# A minibinder against a TonB family protein from Ponticaulis sp.

## The starting design and its interface

The starting design is a 68-residue minibinder, with a helix and three strands, modelled against a TonB family protein from Ponticaulis sp., possibly a single domain of it.

Target: MRFERATGVPVRAPIVEYPHRALTRGIEGDCEVSFSIDAAGRPFGVSASCTDEIFARSSARAVEQTLFAAPVRNGVPVGQGNLVYPIQYRLED

Starting binder: MKFSEKELEEFRKWVEDFLKRRGIDPSKVSFEYDQFFDEKSGSYNAILVALDKDGNPITFHNVRAKKQ

In silico complex, binder last:
Amino acid sequence: MRFERATGVPVRAPIVEYPHRALTRGIEGDCEVSFSIDAAGRPFGVSASCTDEIFARSSARAVEQTLFAAPVRNGVPVGQGNLVYPIQYRLED
Amino acid sequence: MKFSEKELEEFRKWVEDFLKRRGIDPSKVSFEYDQFFDEKSGSYNAILVALDKDGNPITFHNVRAKKQ
């Protein structure tokens, strides 16, 4: 992936699933997932804020299951707070 | 690839609007982009990383599915 040098980005692209109930009801939406990462790049404190709560679990789960690039300070990996992961859910005709 | 040029432009505009709401001028941000399809879930995904002048990233994600 072209982003491997940037800290706070996924080491590998997360898979975000369109919730089935939203799909069958024709619902689109947006989410912001707030989170922190530890020195190993593992997310914690994950919270999704969405235009429709139907997307919240899928969005939080995607971030929770993702490994992120941790920042390095003085040669040592460290954690980072106040991260956000905006997610857009759209339907194609 | 399942994302059309039009769909990718709509995603980019959404990203630019997000940046503007946070006081970030999109013309001063570099963008890097990737897209993929996950056969297991049947969802189409696109990722856009916006880097400010200091190299601080925000990652944006688009999830797309066909209407039922």
């Amino acid at each position: 992936m072209r982003f491997e040098r940037a800290t706070g980005v996924p080491v590998r692209a997360p898979i975000v699933e369109y919730p089935h109930r939203a799909l069958t009801r024709g619902i689109e939406g947006d989410c912001e997932v707030s989170f922190s990462i530890d020195a190993a790049g593992r997310p914690f404190g994950v919270s999704a804020s969405c235009t429709d709560e139907i997307f919240a679990r899928s969005s939080a789960r995607a971030v929770e299951q993702t490994l992120f690039a941790a920042p390095v300070r003085n040669g040592v990996p460290v954690g980072q707070g106040n991260l956000v992961y905006p997610i857009q859910y759209r339907l194609e005709d | 690839m399942k994302f059309s040029e039009k769909e990718l432009e709509e995603f980019r505009k959404w990203v630019e609007d997000f940046l503007k709401r946070r006081g970030i001028d999109p013309s001063k941000v570099s963008f890097e982009y990737d897209q993929f399809f996950d056969e297991k879930s049947g969802s189409y995904n696109a990722i856009l990383v916006a880097l400010d002048k200091d190299g601080n990233p925000i990652t944006f994600h688009n999830v797309r599915a066909k209407k039922q």

All structures and effects described here are model-based predictions, and none has been tested experimentally.

Binder strand 3 pairs with a target strand: H61, V63 and A65 form backbone hydrogen bonds along target P86 to E92. From helix 1, binder W14 and F18 cover target P86, while R22 forms a salt bridge with target E32. Strands 1 and 2 meet the target's long N-terminal loop. Each step mutates the baseline, the best design so far, and is compared with it. Mutations always refer to the binder.

## Helix 1 and the pairing strand

Swapped into the baseline in step 1, F11->Y, D34->E and R64->I greatly impair predicted binding. On helix 1, Y11 reaches target Q88 and R90, while E34 on strand 1 has no stable partner. I64 gives up arginine's salt bridge to target E92, and the binder shifts so that this residue meets target V16. The shift may reflect disturbed strand pairing, but no single mutation can be blamed.

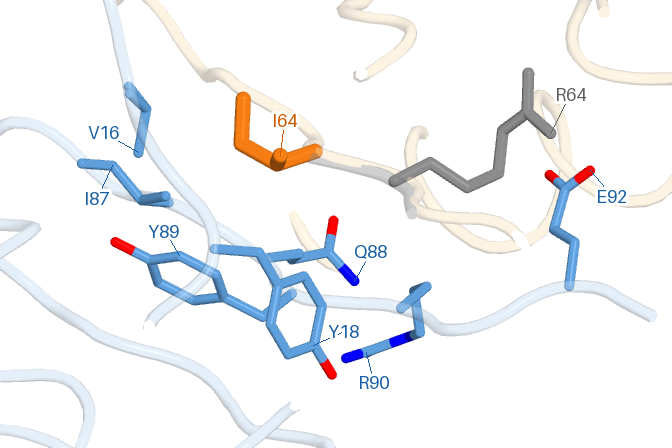
Mutation R64->I near target V16, Q88, R90 and E92, with the old side chain gray, the new one orange and target residues blue. These views use one predicted model apiece and draw its polar contacts as dashes; the discussion ignores those that don't recur across predictions.

Step 2 combines F11->L, R22->K and P57->L, and the variant is predicted to bind more weakly. L11 still only grazes target Q88, and K22 preserves the salt bridge to target E32. On strand 3, L57 contacts target A6 and V9, where proline lay against T7 and V9. Binder W14 also loses target D30, and the cause remains unresolved.

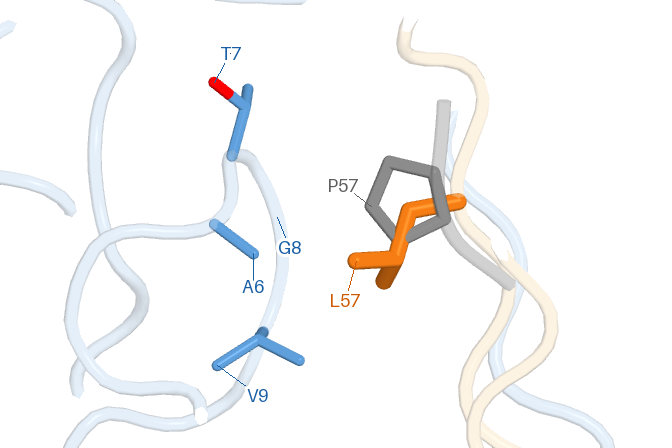
Mutation P57->L beside target A6, T7 and V9.

Step 3 evaluates W14->F, which is expected to bind about as strongly as the baseline and is not kept. Phenylalanine covers the same target residues, D30 and P86 to Q88, without tryptophan's hydrogen bond to D30. That bond appears dispensable, perhaps because binder E10, F18 and R21 gain contacts.

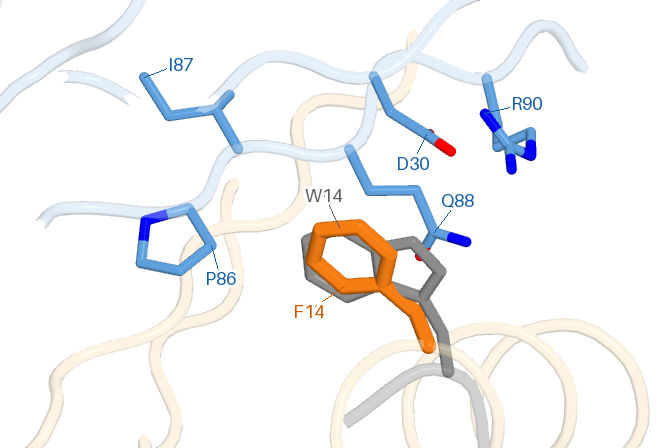
Mutation W14->F with target D30, P86, I87 and Q88.

With Y44->F, L51->V and F60->Y in step 4, computed affinity declines sharply. On strand 2, F44 loses a faint contact with target E92, and V51 meets target F3 and A6. Y60 leaves target P86 to hydrogen-bond with Q88, and binder W14 loses both P86 and D30. Uncovering the proline's nonpolar ring is a plausible cost.

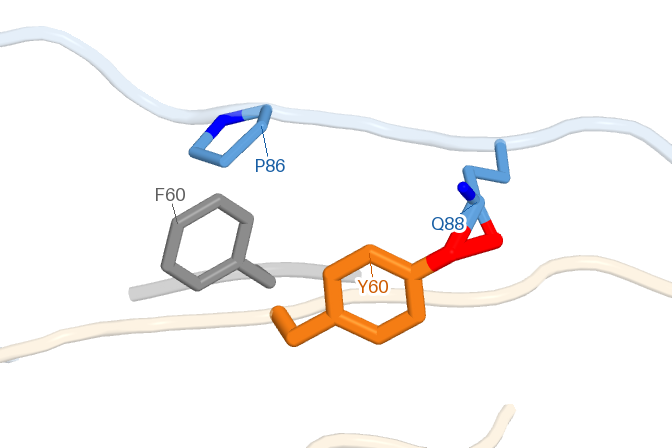
Mutation F60->Y near target P86 and Q88.

Introduced together in step 5, F11->E, E32->F and D38->Y severely impair predicted binding. The original residues lay near target Q88, F3 and I15, respectively. The variant cannot be placed reliably on the target, so there are no new contacts to interpret.

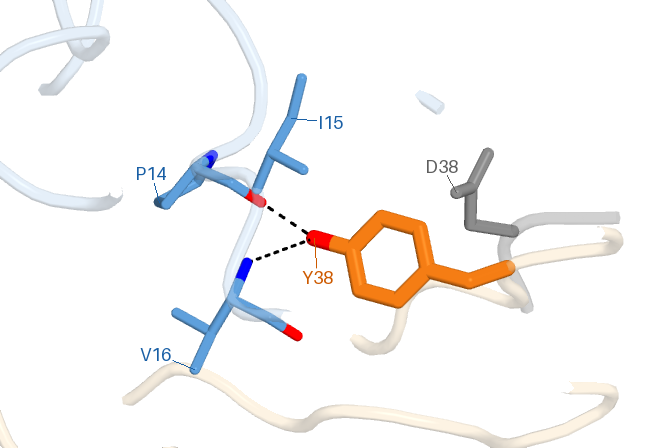
Mutation D38->Y with target P14, I15 and V16.

In step 6, the F60->M variant is predicted to bind far more weakly. Methionine still touches target P86, so the contacts alone do not explain the loss. A flexible chain may support this part of the interface less well than phenylalanine's flat ring.

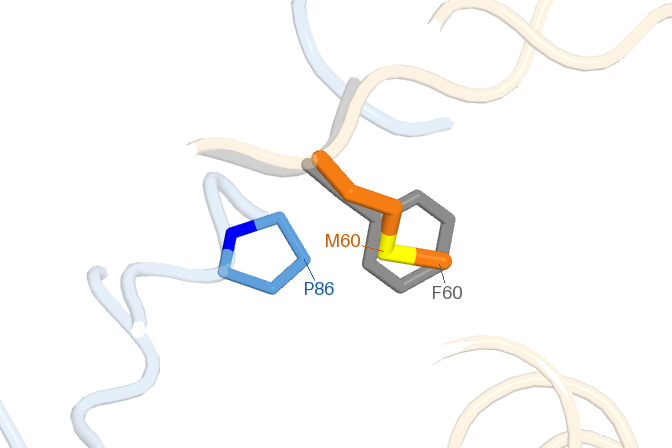
Mutation F60->M beside target P86.

## The target's N-terminal loop

Step 7 evaluates N45->Q on strand 2, which is expected to bind more strongly and becomes the baseline. Glutamine retains asparagine's hydrogen bond to the backbone of target V16 and adds contact with I15. Its extra methylene probably lets it reach that nonpolar side chain while keeping the amide engaged.

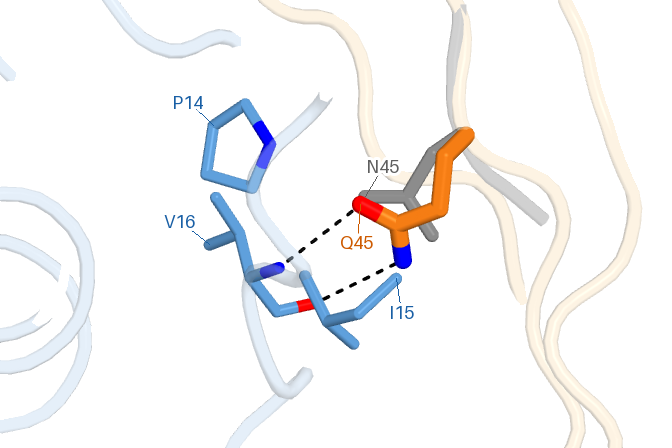
Mutation N45->Q with target P14, I15 and V16.

For I47->K in step 8, modelled affinity declines. Isoleucine rests against target A13 and P14, whereas lysine finds no lasting partner, and binder E32, F36 and I58 lose contacts too. A long, charged side chain seems poorly suited to this nonpolar patch.

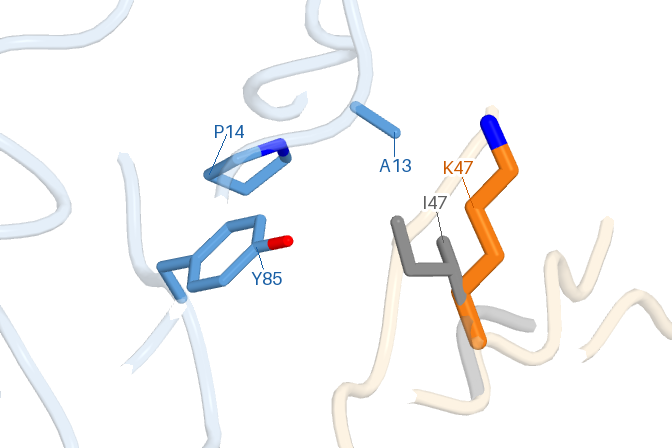
Mutation I47->K near target A13, P14 and Y85.

Placed in the baseline in step 9, P57->A greatly impairs predicted binding. Proline contacted target T7 and V9, and with alanine no dependable arrangement of the complex emerges. The ring may contribute both a fitting surface and backbone rigidity.

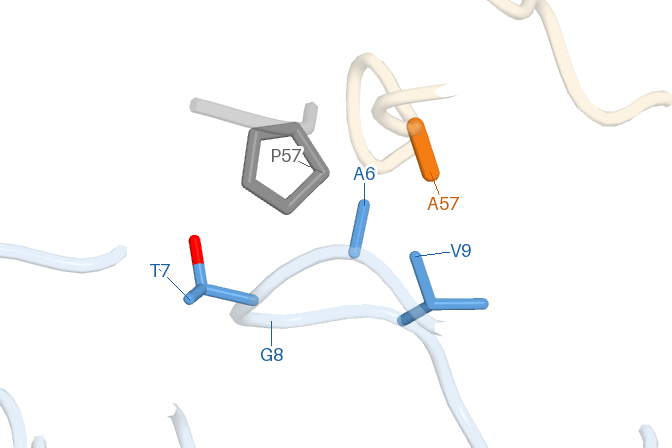
Mutation P57->A with target A6, T7 and V9.

All told, the step 10 variant, E7->H, F36->W and I47->H, is predicted to bind much like the baseline, which stays in place. H7 touches target E92, removing a close pairing of negative charges. W36 keeps target A13 but loses I15, as does binder Q45 in the case of I15. H47 retains target A13 and trades P14 for a hydrogen bond to Y85. Gains and losses may cancel.

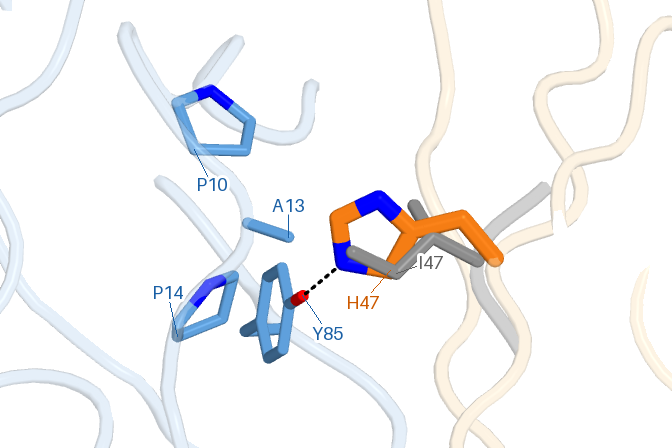
Mutation I47->H beside target A13, P14 and Y85.

Step 11 evaluates Q45->M, which is expected to bind more weakly than the baseline. Methionine touches target I15 and V16 but cannot make the amide's hydrogen bond, and binder F36 and I47 lose contacts with the loop. Asparagine, glutamine and methionine together suggest that this position needs both reach and a polar tip.

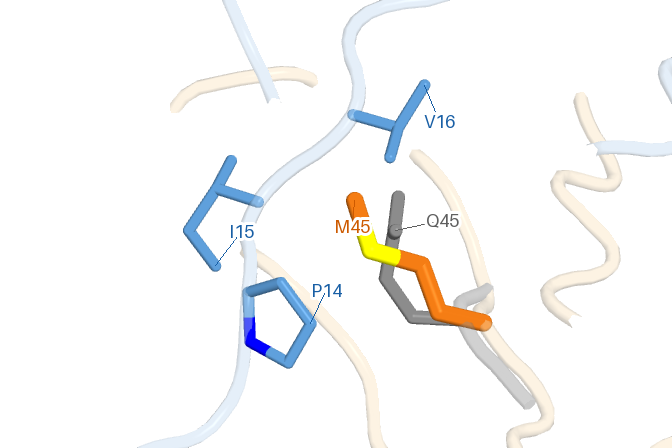
Mutation Q45->M with target P14, I15 and V16.

## The strand pair and its flanks

With W14->F, N56->P and V63->I in step 12, predicted affinity holds roughly steady, and the baseline is unchanged. F14 again forgoes the hydrogen bond to target D30, and P56 gains contact with target L83. I63 preserves the strand pairing and adds target E17 to valine's partners, V16, Y18 and Y89. Binder Q45 loses target I15, possibly offsetting these additions.

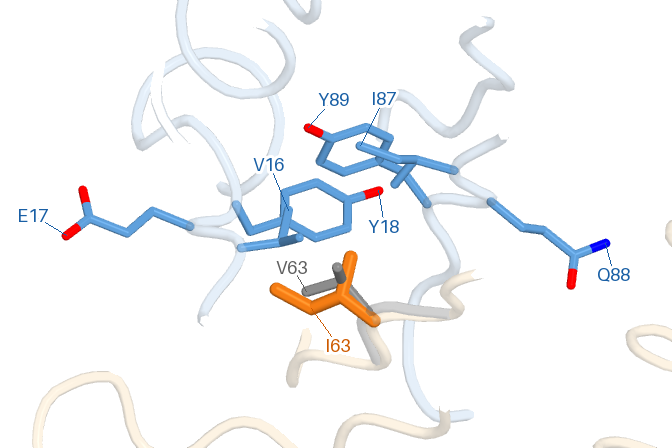
Mutation V63->I among target V16, E17, Y18 and Y89.

Swapped in at step 13, W14->F, Y33->I and Y44->R boost predicted binding, and all are carried forward. R44 turns a marginal contact with target E92 into a salt bridge, although binder R64 loses touch with E92. F14 covers its usual patch, and position 33 makes no stable target contact before or after. Since W14->F alone was neutral in an earlier baseline, the charge pair is a plausible contributor, but no variant isolates it.

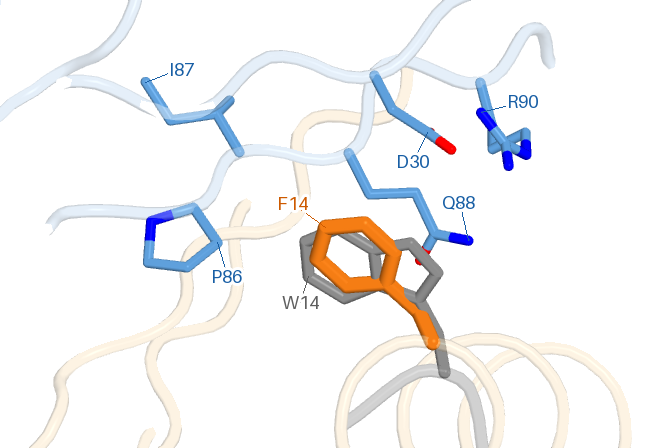
Mutation W14->F with target D30, P86, Q88 and R90.

The step 14 variant, E10->F, R64->W and K67->P, is predicted to bind far more weakly. In the baseline, E10 forms a salt bridge with target R90, R64 lies against that same residue, and K67 meets target G26 and L91. These charged side chains all become nonpolar, and the model finds no reliable placement, leaving the individual effects unknown.

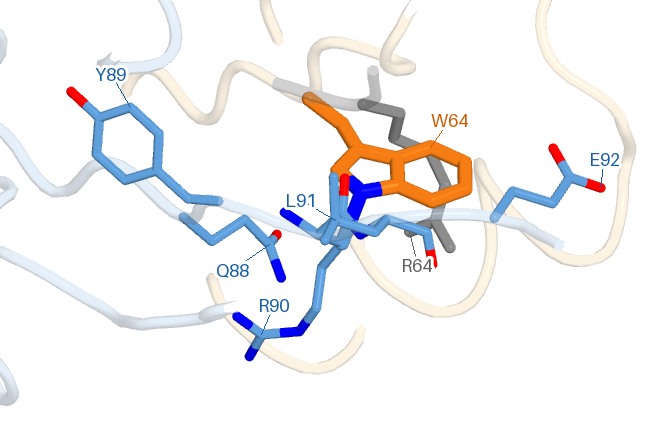
Mutation R64->W with target Q88, R90 and E92.

Step 15 evaluates F60->W, which is expected to bind much more weakly than the baseline. Tryptophan only brushes target P86 and Q88, while binder E10 loses target R90 and F14 loses D30. The larger ring may displace helix 1. Taken with tyrosine and methionine, it suggests that the site depends on phenylalanine's particular size and shape.

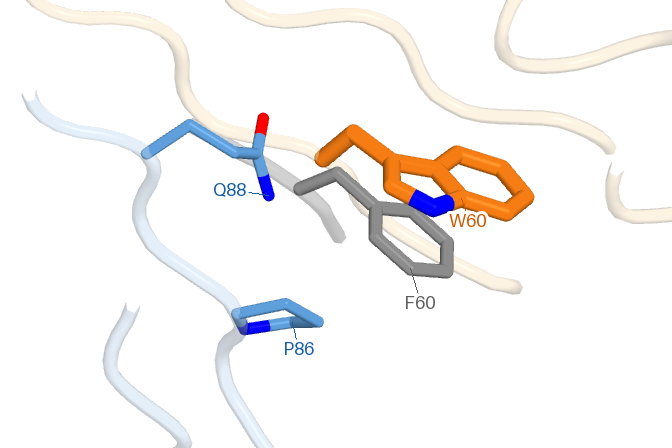
Mutation F60->W near target P86 and Q88.

For F3->Y, L51->R and N62->D in step 16, computed affinity improves, and the mutations are kept. Y3 stays clear of the target, R51 gains a faint contact with target F3 and A6, and D62 retains the hydrogen bond to target Q88. Binder Q68 gains target T24, but E10 loses its salt bridge to target R90. Aspartate may suit the positive charge of R90 nearby, though the contacts offer no clear explanation.

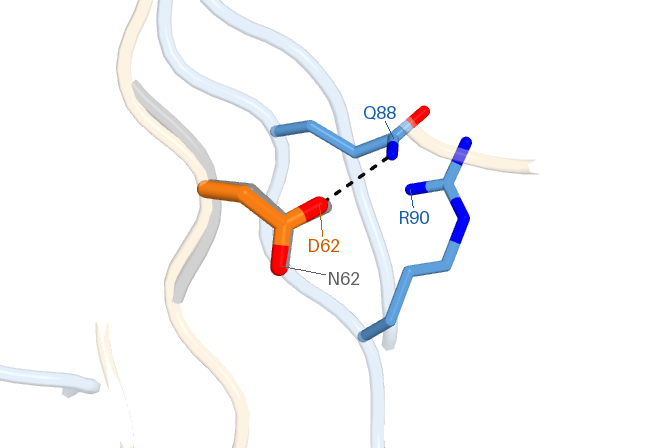
Mutation N62->D beside target Q88 and R90.

## The interface as a whole

The step 16 design is the best overall, with a confidently modelled interface and far stronger predicted binding than the start. It carries F3->Y, W14->F, Y33->I, Y44->R, N45->Q, L51->R and N62->D.

Final binder: MKYSEKELEEFRKFVEDFLKRRGIDPSKVSFEIDQFFDEKSGSRQAILVARDKDGNPITFHDVRAKKQ

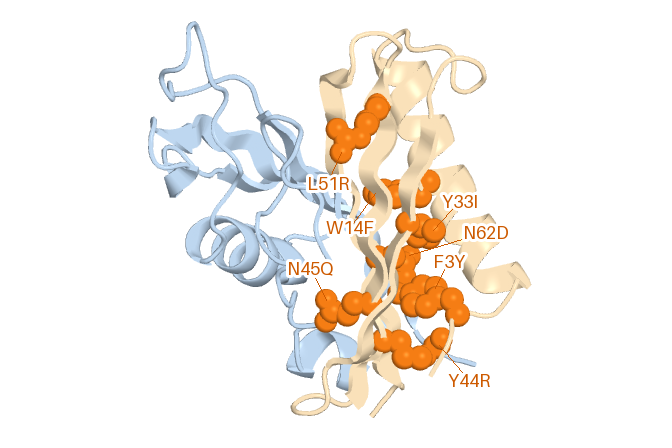
The final complex, with the target pale blue, the binder pale orange and side chains that differ from the start as orange spheres.

The predictions favor a binder that pairs its strand 3 with target P86 to E92, using H61 to hydrogen-bond with target Y85 and a branched nonpolar residue at 63 against target V16, Y18 and Y89. Around target P86, they favor aromatic rings at binder positions 14 and 18, and specifically phenylalanine at 60. Along the N-terminal loop, they favor glutamine at binder position 45, proline at 57 and an uncharged residue such as isoleucine at 47.

At the edges, the favored design sets binder R21 and R22 against target E32, and R44 and K66 against target E92, though no step tests these pairs singly. The predictions argue against replacing binder F60, trimming P57 to alanine, placing lysine at 47 or removing the amide at 45. Nonpolar replacements of binder R64 also warrant caution, although they appear only alongside other mutations.